# Mutating an antibody Fv against a Wallemia RlpA-like protein

The target was an RlpA-like double-psi beta-barrel domain-containing protein from the fungus Wallemia, possibly just one domain of it. The site consisted mostly of loops rich in polar and charged residues, along with strands carrying aromatic side chains.

Target sequence: MFYKSIVVAAIASMVAAAPTQTGAPAAKRSADSYGNQATWYNAETGNRGACGQYLSNDDRFVAVGFGSPIPCGQWMGFNVNGVTSYGYVADKCAACANNHYDMSEALFTDLGSMPQGVLNDVWAWQLD

Starting Fv: VH: QVQLQESGPGLVKPSQTLSLTCSFSGFPGSSISYDDGWIRQPSGKGLEWLAYIEPDGSTYYNPSLKSRLTISKDTSKNQVSLKITSVTAADTAVYFCARGTFTGIHYWGQGTLVTVSS VL: DIQMTQSTSSLSASVGDRVTITCRASQRIDRYLAWYQQKPGKAVKLLIYYSLVLASGVPSRFSGSGSGTDYTLTISSLQQEDFATYFCQQNYDTHPTFGQGTKLEIK

Modelled complex:
């Protein structure tokens, strides 16, 4: 994990996505720019996350919904009230809609406080 | 208060085996989410990673030193150990233990000097 | 192995200066680059990962940028506590490697 093991372990999936230019997004929705919601969770379960990595609450990552087109290992930016932080897709969230990002504790606390539980009006984008 | 504590011999004679231990304390929750490893710095020189071990026990070694290195962990003691066989003066360095994740080395020990000298 | 090069071994600056430290990789590393700060007698500190993300507790005067093979660490207004040695490190592959370091000294 001192390296991008998700990229190495999931190369077949990522190679198919990259060469095919599947850059046609899931149907674009205007809500993606200002309708996003963030929550946090404890990712230290003793098991690998859905993207194949053991996850530390000290890292900055997100779980996305199973219907989300955003692939494992994709780095994302998030902005809440002018504060920006970044995390990668490392897990899946069964309860998440496509505009819901379930964040590691470290990422969530960059953007708000843990007692808030939920952050609304989250801007989210994929890094190139 | 998170602490990484290196323990080592200080002085080792050439051709002997260098053994280092790192003890981890003060981490909230389990240590099962981290890679643990070793980095060294010879006097006046840069940093050289040596080895790391993943939570599932998978090990990774610096290829130029691989035949001489063994990393292991004892989860019940919260310890990670490194052995370097057949040491020479070139192995004289400050040795750091390290704990990190996919994003980088989040925690470093303060280092322990090991001198290889007759 | 991916070789990491910090072409400047030492750099002199004054408190309040804007300082830029560079790092070049021998191949593309897709932003999998971290910056560390080393001071004598102190534990090494992670400053930046994924080329641009500040680690917890790192002051906002630090920033990182770059892509492909060329990366920079910037200190926007140098403070007394920022005099240290700075290392870049790639974690793109299973064999992480470090730059040689850049020592930032008082002018």
């Amino acid at each position: 994990m001192f390296y991008k093991s998700i990229v190495v372990a999931a190369i077949a999936s990522m190679v198919a996505a990259a060469p095919t230019q599947t850059g046609a997004p899931a149907a674009k929705r205007s809500a993606d720019s200002y309708g996003n919601q963030a929550t946090w969770y404890n990712a230290e379960t003793g098991n690998r996350g859905a993207c194949g990595q053991y996850l530390s609450n000290d890292d900055r990552f997100v779980a996305v919904g199973f219907g989300s087109p955003i692939p494992c290992g994709q780095w994302m930016g998030f902005n809440v009230n002018g504060v920006t932080s970044y995390g990668y897709v490392a897990d899946k969230c069964a309860a998440c809609a496509n505009n819901h990002y379930d964040m590691s504790e470290a990422l969530f606390t960059d953007l708000g406080s843990m007692p808030q539980g939920v952050l609304n009006d989250v801007w989210a984008w994929q890094l190139d | 208060q998170v602490q990484l504590q290196e323990s080592g011999p200080g002085l080792v004679k050439p051709s002997q085996t260098l053994s280092l231990t790192c003890s981890f304390s003060g981490f909230p929750g389990s240590s099962i989410s981290y890679d643990d490893g070793w980095i060294r710095q010879p006097s006046g020189k840069g940093l050289e990673w040596l080895a790391y071990i993943e939570p599932d026990g998978s090990t990774y070694y610096n290829p130029s030193l691989k035949s001489r290195l063994t990393i292991s962990k004892d989860t019940s003691k919260n310890q990670v150990s490194l052995k370097i066989t057949s040491v020479t003066a070139a192995d004289t360095a400050v040795y750091f233990c390290a704990r990190g994740t996919f994003t980088g080395i989040h925690y470093w020990g303060q280092g322990t000097l090991v001198t290889v000298s007759s | 192995d991916i070789q990491m090069t910090q072409s400047t071994s030492s750099l002199s600056a004054s408190v309040g200066d804007r300082v830029t430290i560079t790092c070049r990789a021998s191949q593309r590393i897709d932003r999998y680059l971290a910056w560390y700060q080393q001071k004598p007698g102190k534990a090494v500190k992670l400053l930046i990962y994924y080329s641009l993300v500040l680690a917890s507790g790192v002051p906002s005067r630090f920033s990182g940028s770059g892509s492909g093979t060329d990366y920079t660490l910037t200190i926007s207004s140098l403070q007394q506590e920022d005099f240290a040695t700075y290392f870049c490190q790639q974690n793109y592959d299973t064999h992480p490697t470090f730059g040689q370091g850049t020592k930032l000294e008082i002018k």

All structures and outcomes here were predicted by computer, and none was measured. Numbering runs sequentially along each chain rather than following an antibody scheme. Each round mutated the best design so far, called the template.

## Round 1: heavy-chain S33->Q

Given heavy-chain S33->Q, the variant was expected to bind about as well as the template. Glutamine kept this CDR-H1 position's contact with target E44 and its hydrogen bond to the L55 backbone, while packing against L55 instead of S56. It looked like an even trade, and serine stayed.

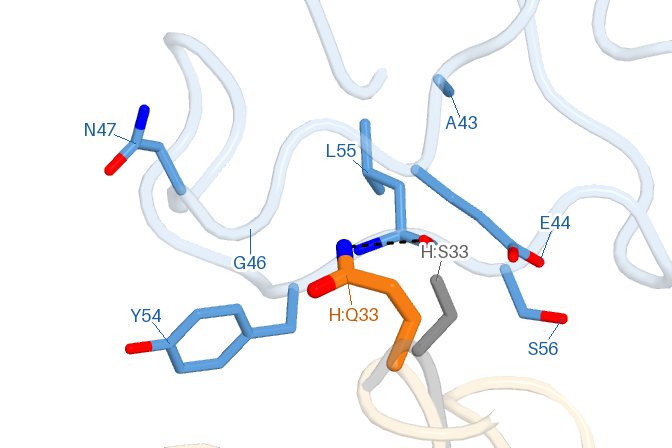
Heavy-chain S33->Q near target E44, L55 and S56, with the old side chain gray, the new one orange and target residues blue. Each close-up shows one of several predicted models, with close polar atoms joined by dashes; the text counts only contacts that most of the models share.

## Round 2: heavy-chain S30->H and light-chain Y92->Q

Heavy-chain S30->H with light-chain Y92->Q was predicted to be affinity-neutral. In CDR-H1, histidine lost serine's faint contact with target E44. In CDR-L3, glutamine only grazed target Y3 and K4, where tyrosine had rested against K4. Neither old contact appeared essential, and the template was unchanged.

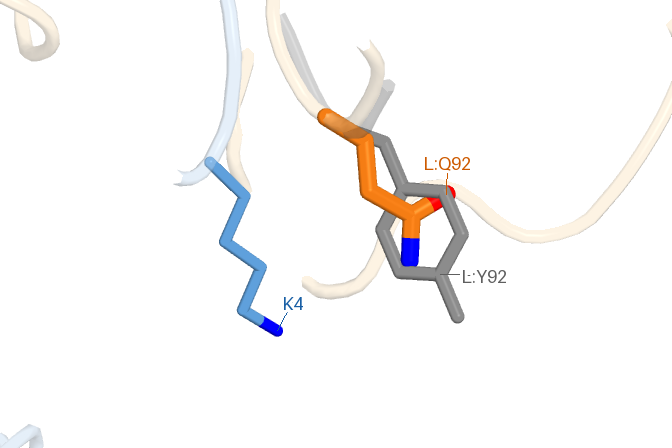
Light-chain Y92->Q beside target K4.

## Round 3: light-chain Y50->L

With light-chain Y50->L, modelled association deteriorated sharply. The CDR-L2 tyrosine had lain against target W75, whereas leucine met Y88 in a shifted pose. Some contacts formed elsewhere, but the losses included the hydrogen bond from light-chain Y49 to target R60. A branched aliphatic group was probably a poor substitute for tyrosine against the flat indole, and tyrosine stayed.

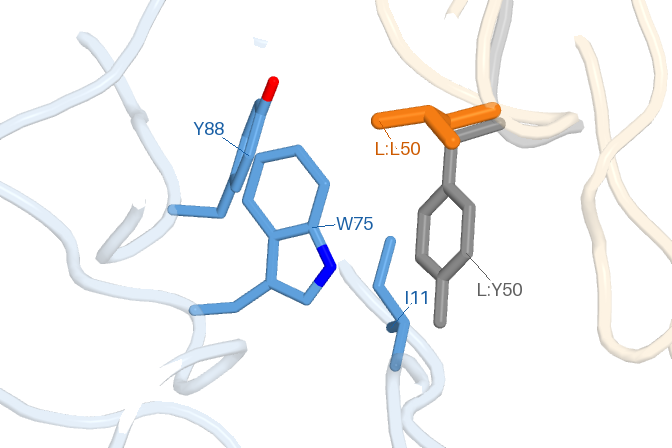
Light-chain Y50->L near target W75 and Y88, with the old binder overlaid on the new pose.

## Round 4: heavy-chain I105->L

Predicted binding stayed level given heavy-chain I105->L. This CDR-H3 residue switched from target F2 to M1, exchanging one hydrophobic partner for another. The mutation was not kept.

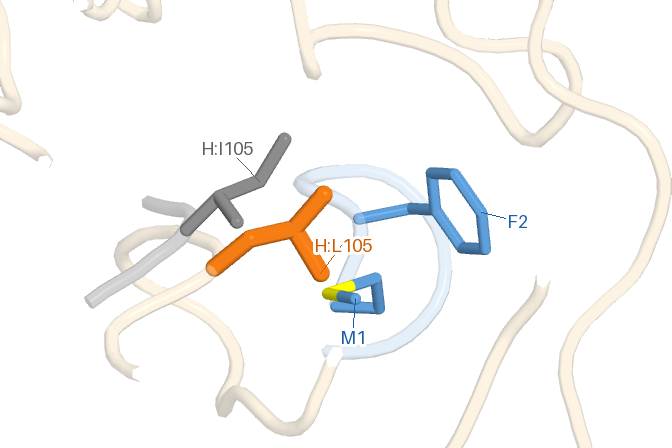
Heavy-chain I105->L beside target M1 and F2.

## Round 5: light-chain R31->Y

With light-chain R31->Y included, the Fv was predicted to underperform the template. The CDR-L1 arginine had brushed target L127 and D128, while tyrosine brushed only D128, and the pose moved. Such light contacts explained little, though losing a positive charge near the acidic end of the target chain may have mattered. Arginine was retained.

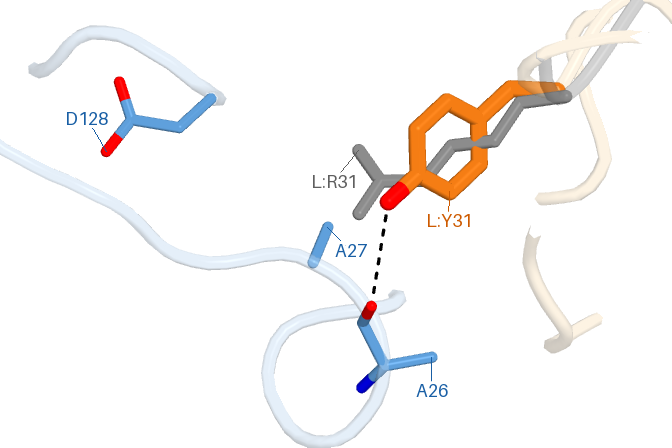
Light-chain R31->Y near target A27 and D128, with the old binder overlaid on the new pose.

## Round 6: heavy-chain F102->S and light-chain Y32->N

Heavy-chain F102->S plus light-chain Y32->N gave predicted affinity parity. The CDR-H3 phenylalanine had contacted target Y3, K4, Q53 and Y88. Serine replaced that packing with a hydrogen bond to Q53 and kept the backbone bond to M1. In CDR-L1, asparagine still touched target K4 but lost tyrosine's hydrogen bond to W75. The new polar contact may have offset the losses, and the template stood.

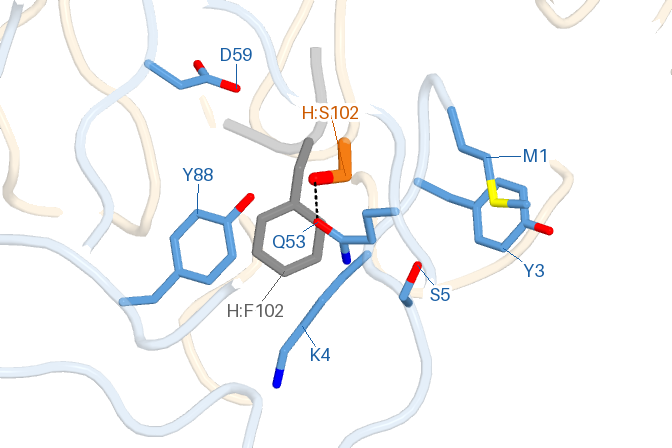
Heavy-chain F102->S among target M1, Y3, K4, Q53 and Y88.

## Round 7: heavy-chain I32->R and light-chain L52->F

Given heavy-chain I32->R and light-chain L52->F, the variant was expected to surpass the template. In CDR-L2, leucine had reached only target Y86, but phenylalanine also covered A27 and L127. In CDR-H1, arginine merely skimmed target G46 and Y54, where isoleucine had sat against G46.

The larger ring spanning a hydrophobic patch looked the likelier cause, although neither mutation was tested alone. Both entered the template.

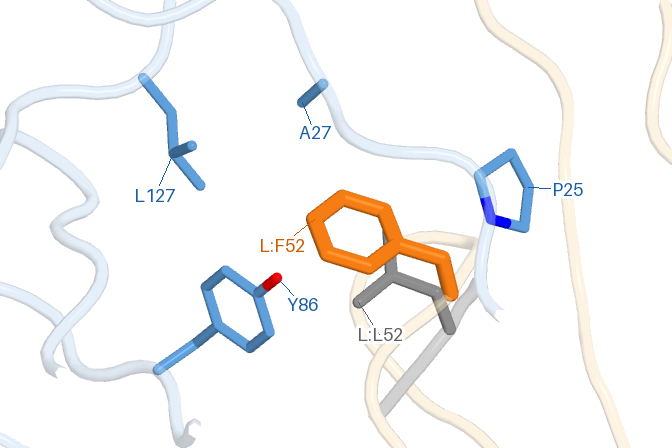
Light-chain L52->F with target P25, A27, Y86 and L127.

## Round 8: heavy-chain F102->T and light-chain F52->L

Heavy-chain F102->T with light-chain F52->L was computed to be affinity-reducing. Threonine loosened the CDR-H3 packing against target Y88, and leucine gave up target A27 and L127, keeping Y86. The pose shifted, and light-chain R31 lost a hydrogen bond to the target D128 backbone. Round 6 had tolerated a small residue at heavy-chain 102, which cast suspicion on the leucine without isolating it. Neither mutation was kept.

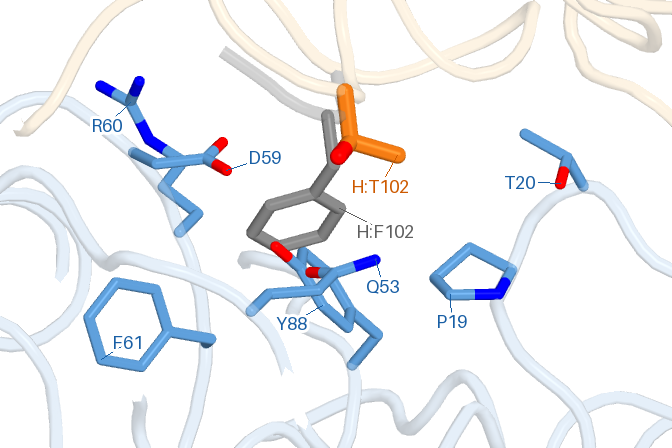
Heavy-chain F102->T near target Q53, D59 and Y88.

## Round 9: light-chain N91->T

With light-chain N91->T, modelled association seemed to hold. The CDR-L3 asparagine had contacted target Y3 and shared a backbone hydrogen bond with K4. Threonine only grazed F2 and Y3 in an altered pose, while heavy-chain F102 picked up target M1. Contacts with the target's N-terminus again looked interchangeable, and asparagine stayed.

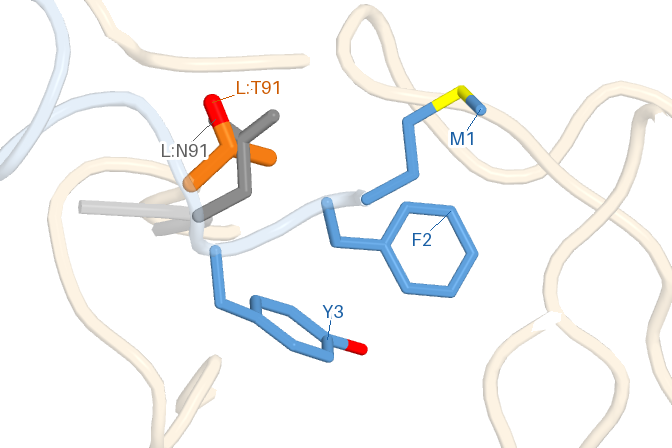
Light-chain N91->T beside target M1, F2 and Y3.

## Round 10: light-chain D93->M and P96->I

Computed binding stayed level given light-chain D93->M and P96->I, both in CDR-L3. Position 93 moved its faint contact from target Y3 to F2, and isoleucine settled against M1 where proline had brushed F2. The pose shifted and heavy-chain E54 gained a salt bridge to target K4, with no apparent net benefit. The pair was left out.

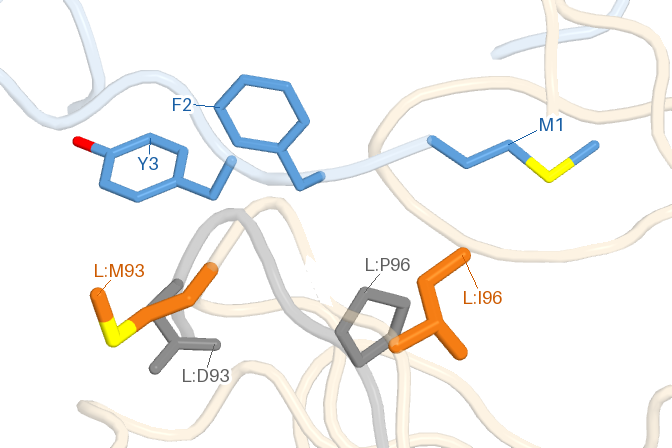
Light-chain D93->M and P96->I with target M1, F2 and Y3.

## Round 11: heavy-chain D56->I

Carrying heavy-chain D56->I, the Fv was predicted to bind less well than the template. Isoleucine preserved this CDR-H2 position's packing against target Y54 but could not replace aspartate's salt bridge to R48. The pose moved, and light-chain Y32 lost its hydrogen bond to target W75. The missing charge pair was the simplest explanation, and aspartate stayed.

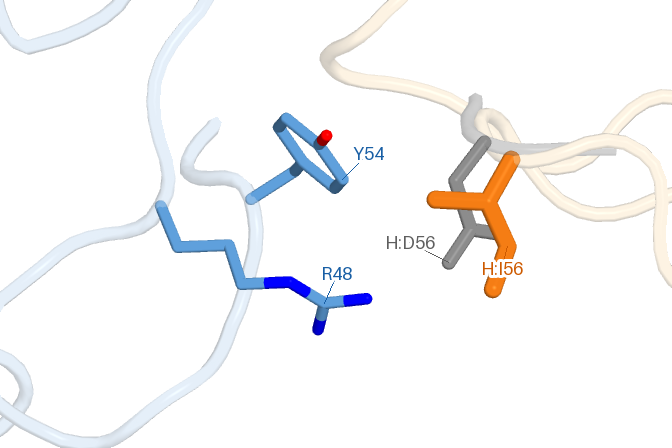
Heavy-chain D56->I beside target R48 and Y54.

## Round 12: heavy-chain G100->K

Heavy-chain G100->K gave a predicted affinity gain. The CDR-H3 glycine had scarcely reached target M1, and lysine had no lasting target contact, so the effect was probably indirect. In the shifted pose, heavy-chain T103 gained packing against target W75 and heavy-chain Y107 against target D58, while some packing against target F2 and D59 disappeared.

Replacing glycine may have restrained the loop, or the positive charge may have suited the acidic target D58 and D59. Lysine joined the template.

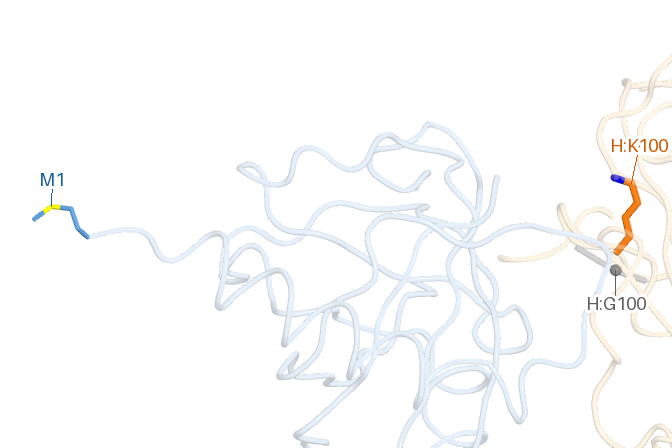
Heavy-chain G100->K with target M1.

## Round 13: heavy-chain G29->N

Given heavy-chain G29->N, the variant was expected to match the template. Both residues only skimmed target E44 from CDR-H1. Elsewhere, heavy-chain T101 and H106 gained contacts with target D59, while heavy-chain S30 let go of target E44 and light-chain V53 of target Y86. These changes may have cancelled out, and glycine stayed.

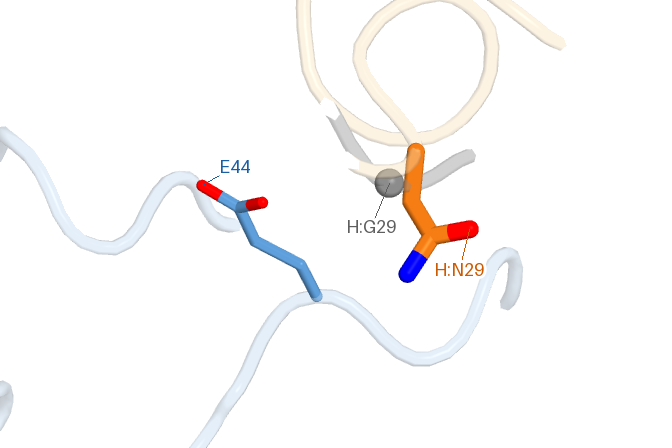
Heavy-chain G29->N beside target E44.

## Round 14: light-chain Y49->V

Light-chain Y49->V was predicted to be affinity-enhancing. This framework tyrosine had hydrogen-bonded to target R60 and leaned on W75, whereas valine made no stable target contact. Meanwhile, heavy-chain H106 gained packing against target D58 and a hydrogen bond to D59, and heavy-chain T101 packed against that same D59.

The smaller side chain perhaps let CDR-H3 settle, although the D59 contacts had also appeared in round 13 without a net gain. Valine was carried forward.

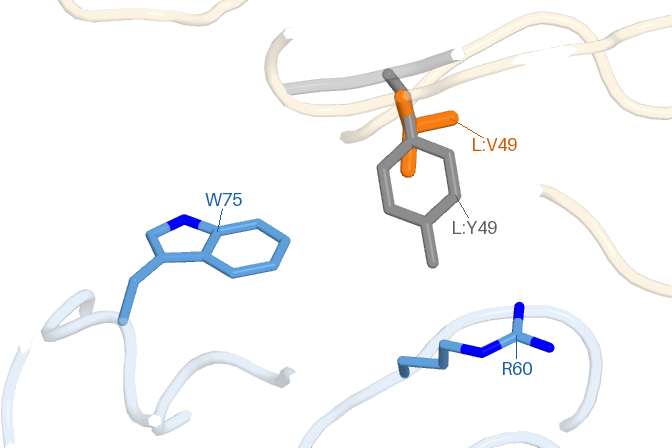
Light-chain Y49->V near target R60 and W75.

## Round 15: light-chain Y50->F and F52->Y

With light-chain Y50->F and F52->Y, modelled association deteriorated greatly. Position 50 still met target W75 without its hydroxyl, but position 52, having gained one, lost target A24 and Y86 and kept only L127. As the pose moved, heavy-chain H106 left target D58 and D59, and heavy-chain R32 lost a hydrogen bond to the target G46 backbone.

The hydrophobic patch may have disfavored a hydroxyl at 52, or position 50 may have needed its own, which round 3 had also removed. The two effects could not be separated, and both mutations were dropped.

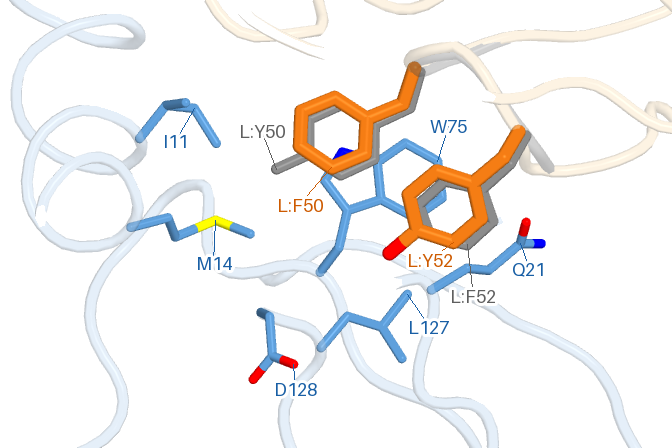
Light-chain Y50->F and F52->Y near target W75 and L127, with the old binder overlaid on the new pose.

## The resulting design and what the predictions favored

The best design carried heavy-chain I32->R and G100->K with light-chain Y49->V and L52->F. It was predicted to bind far better than the starting Fv, and its interface was modelled with confidence.

Final Fv: VH: QVQLQESGPGLVKPSQTLSLTCSFSGFPGSSRSYDDGWIRQPSGKGLEWLAYIEPDGSTYYNPSLKSRLTISKDTSKNQVSLKITSVTAADTAVYFCARKTFTGIHYWGQGTLVTVSS VL: DIQMTQSTSSLSASVGDRVTITCRASQRIDRYLAWYQQKPGKAVKLLIVYSFVLASGVPSRFSGSGSGTDYTLTISSLQQEDFATYFCQQNYDTHPTFGQGTKLEIK

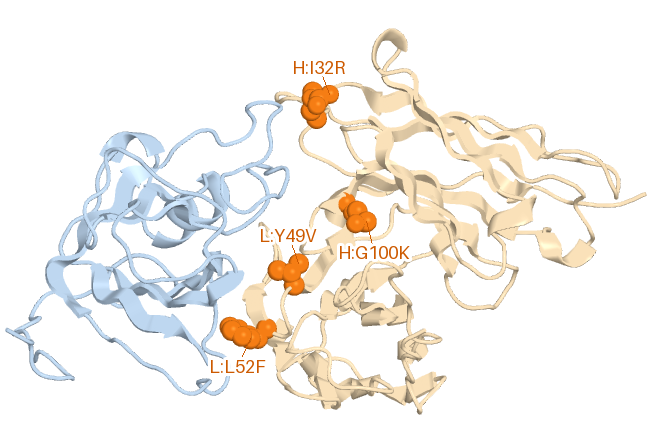
The final complex, with the target pale blue, the binder pale orange and side chains that differ from the start as orange spheres.

On the light chain, the predictions favored two specific CDR-L2 aromatics: tyrosine at 50 against target W75, and phenylalanine at 52 across target A24, Y86 and L127. They also favored valine over tyrosine at light-chain 49, and arginine at light-chain 31, which ended up salt-bridged to target D128.

On the heavy chain, the favored interface was largely polar. Aspartate at 56 paired with target R48, and lysine at 100 appeared to help indirectly. Heavy-chain R32 and S33 hydrogen-bonded to the target backbone. Heavy-chain Y34, T101, T103, H106 and Y107 hydrogen-bonded to target D58 or D59, though those five were never mutated.

The predictions argued against removing the charge at heavy-chain 56 or light-chain 31, putting leucine at light-chain 50, or swapping the two CDR-L2 rings. Reworking CDR-L3 around the target's N-terminus brought no predicted benefit, and target M1 to K4 lay outside the final site.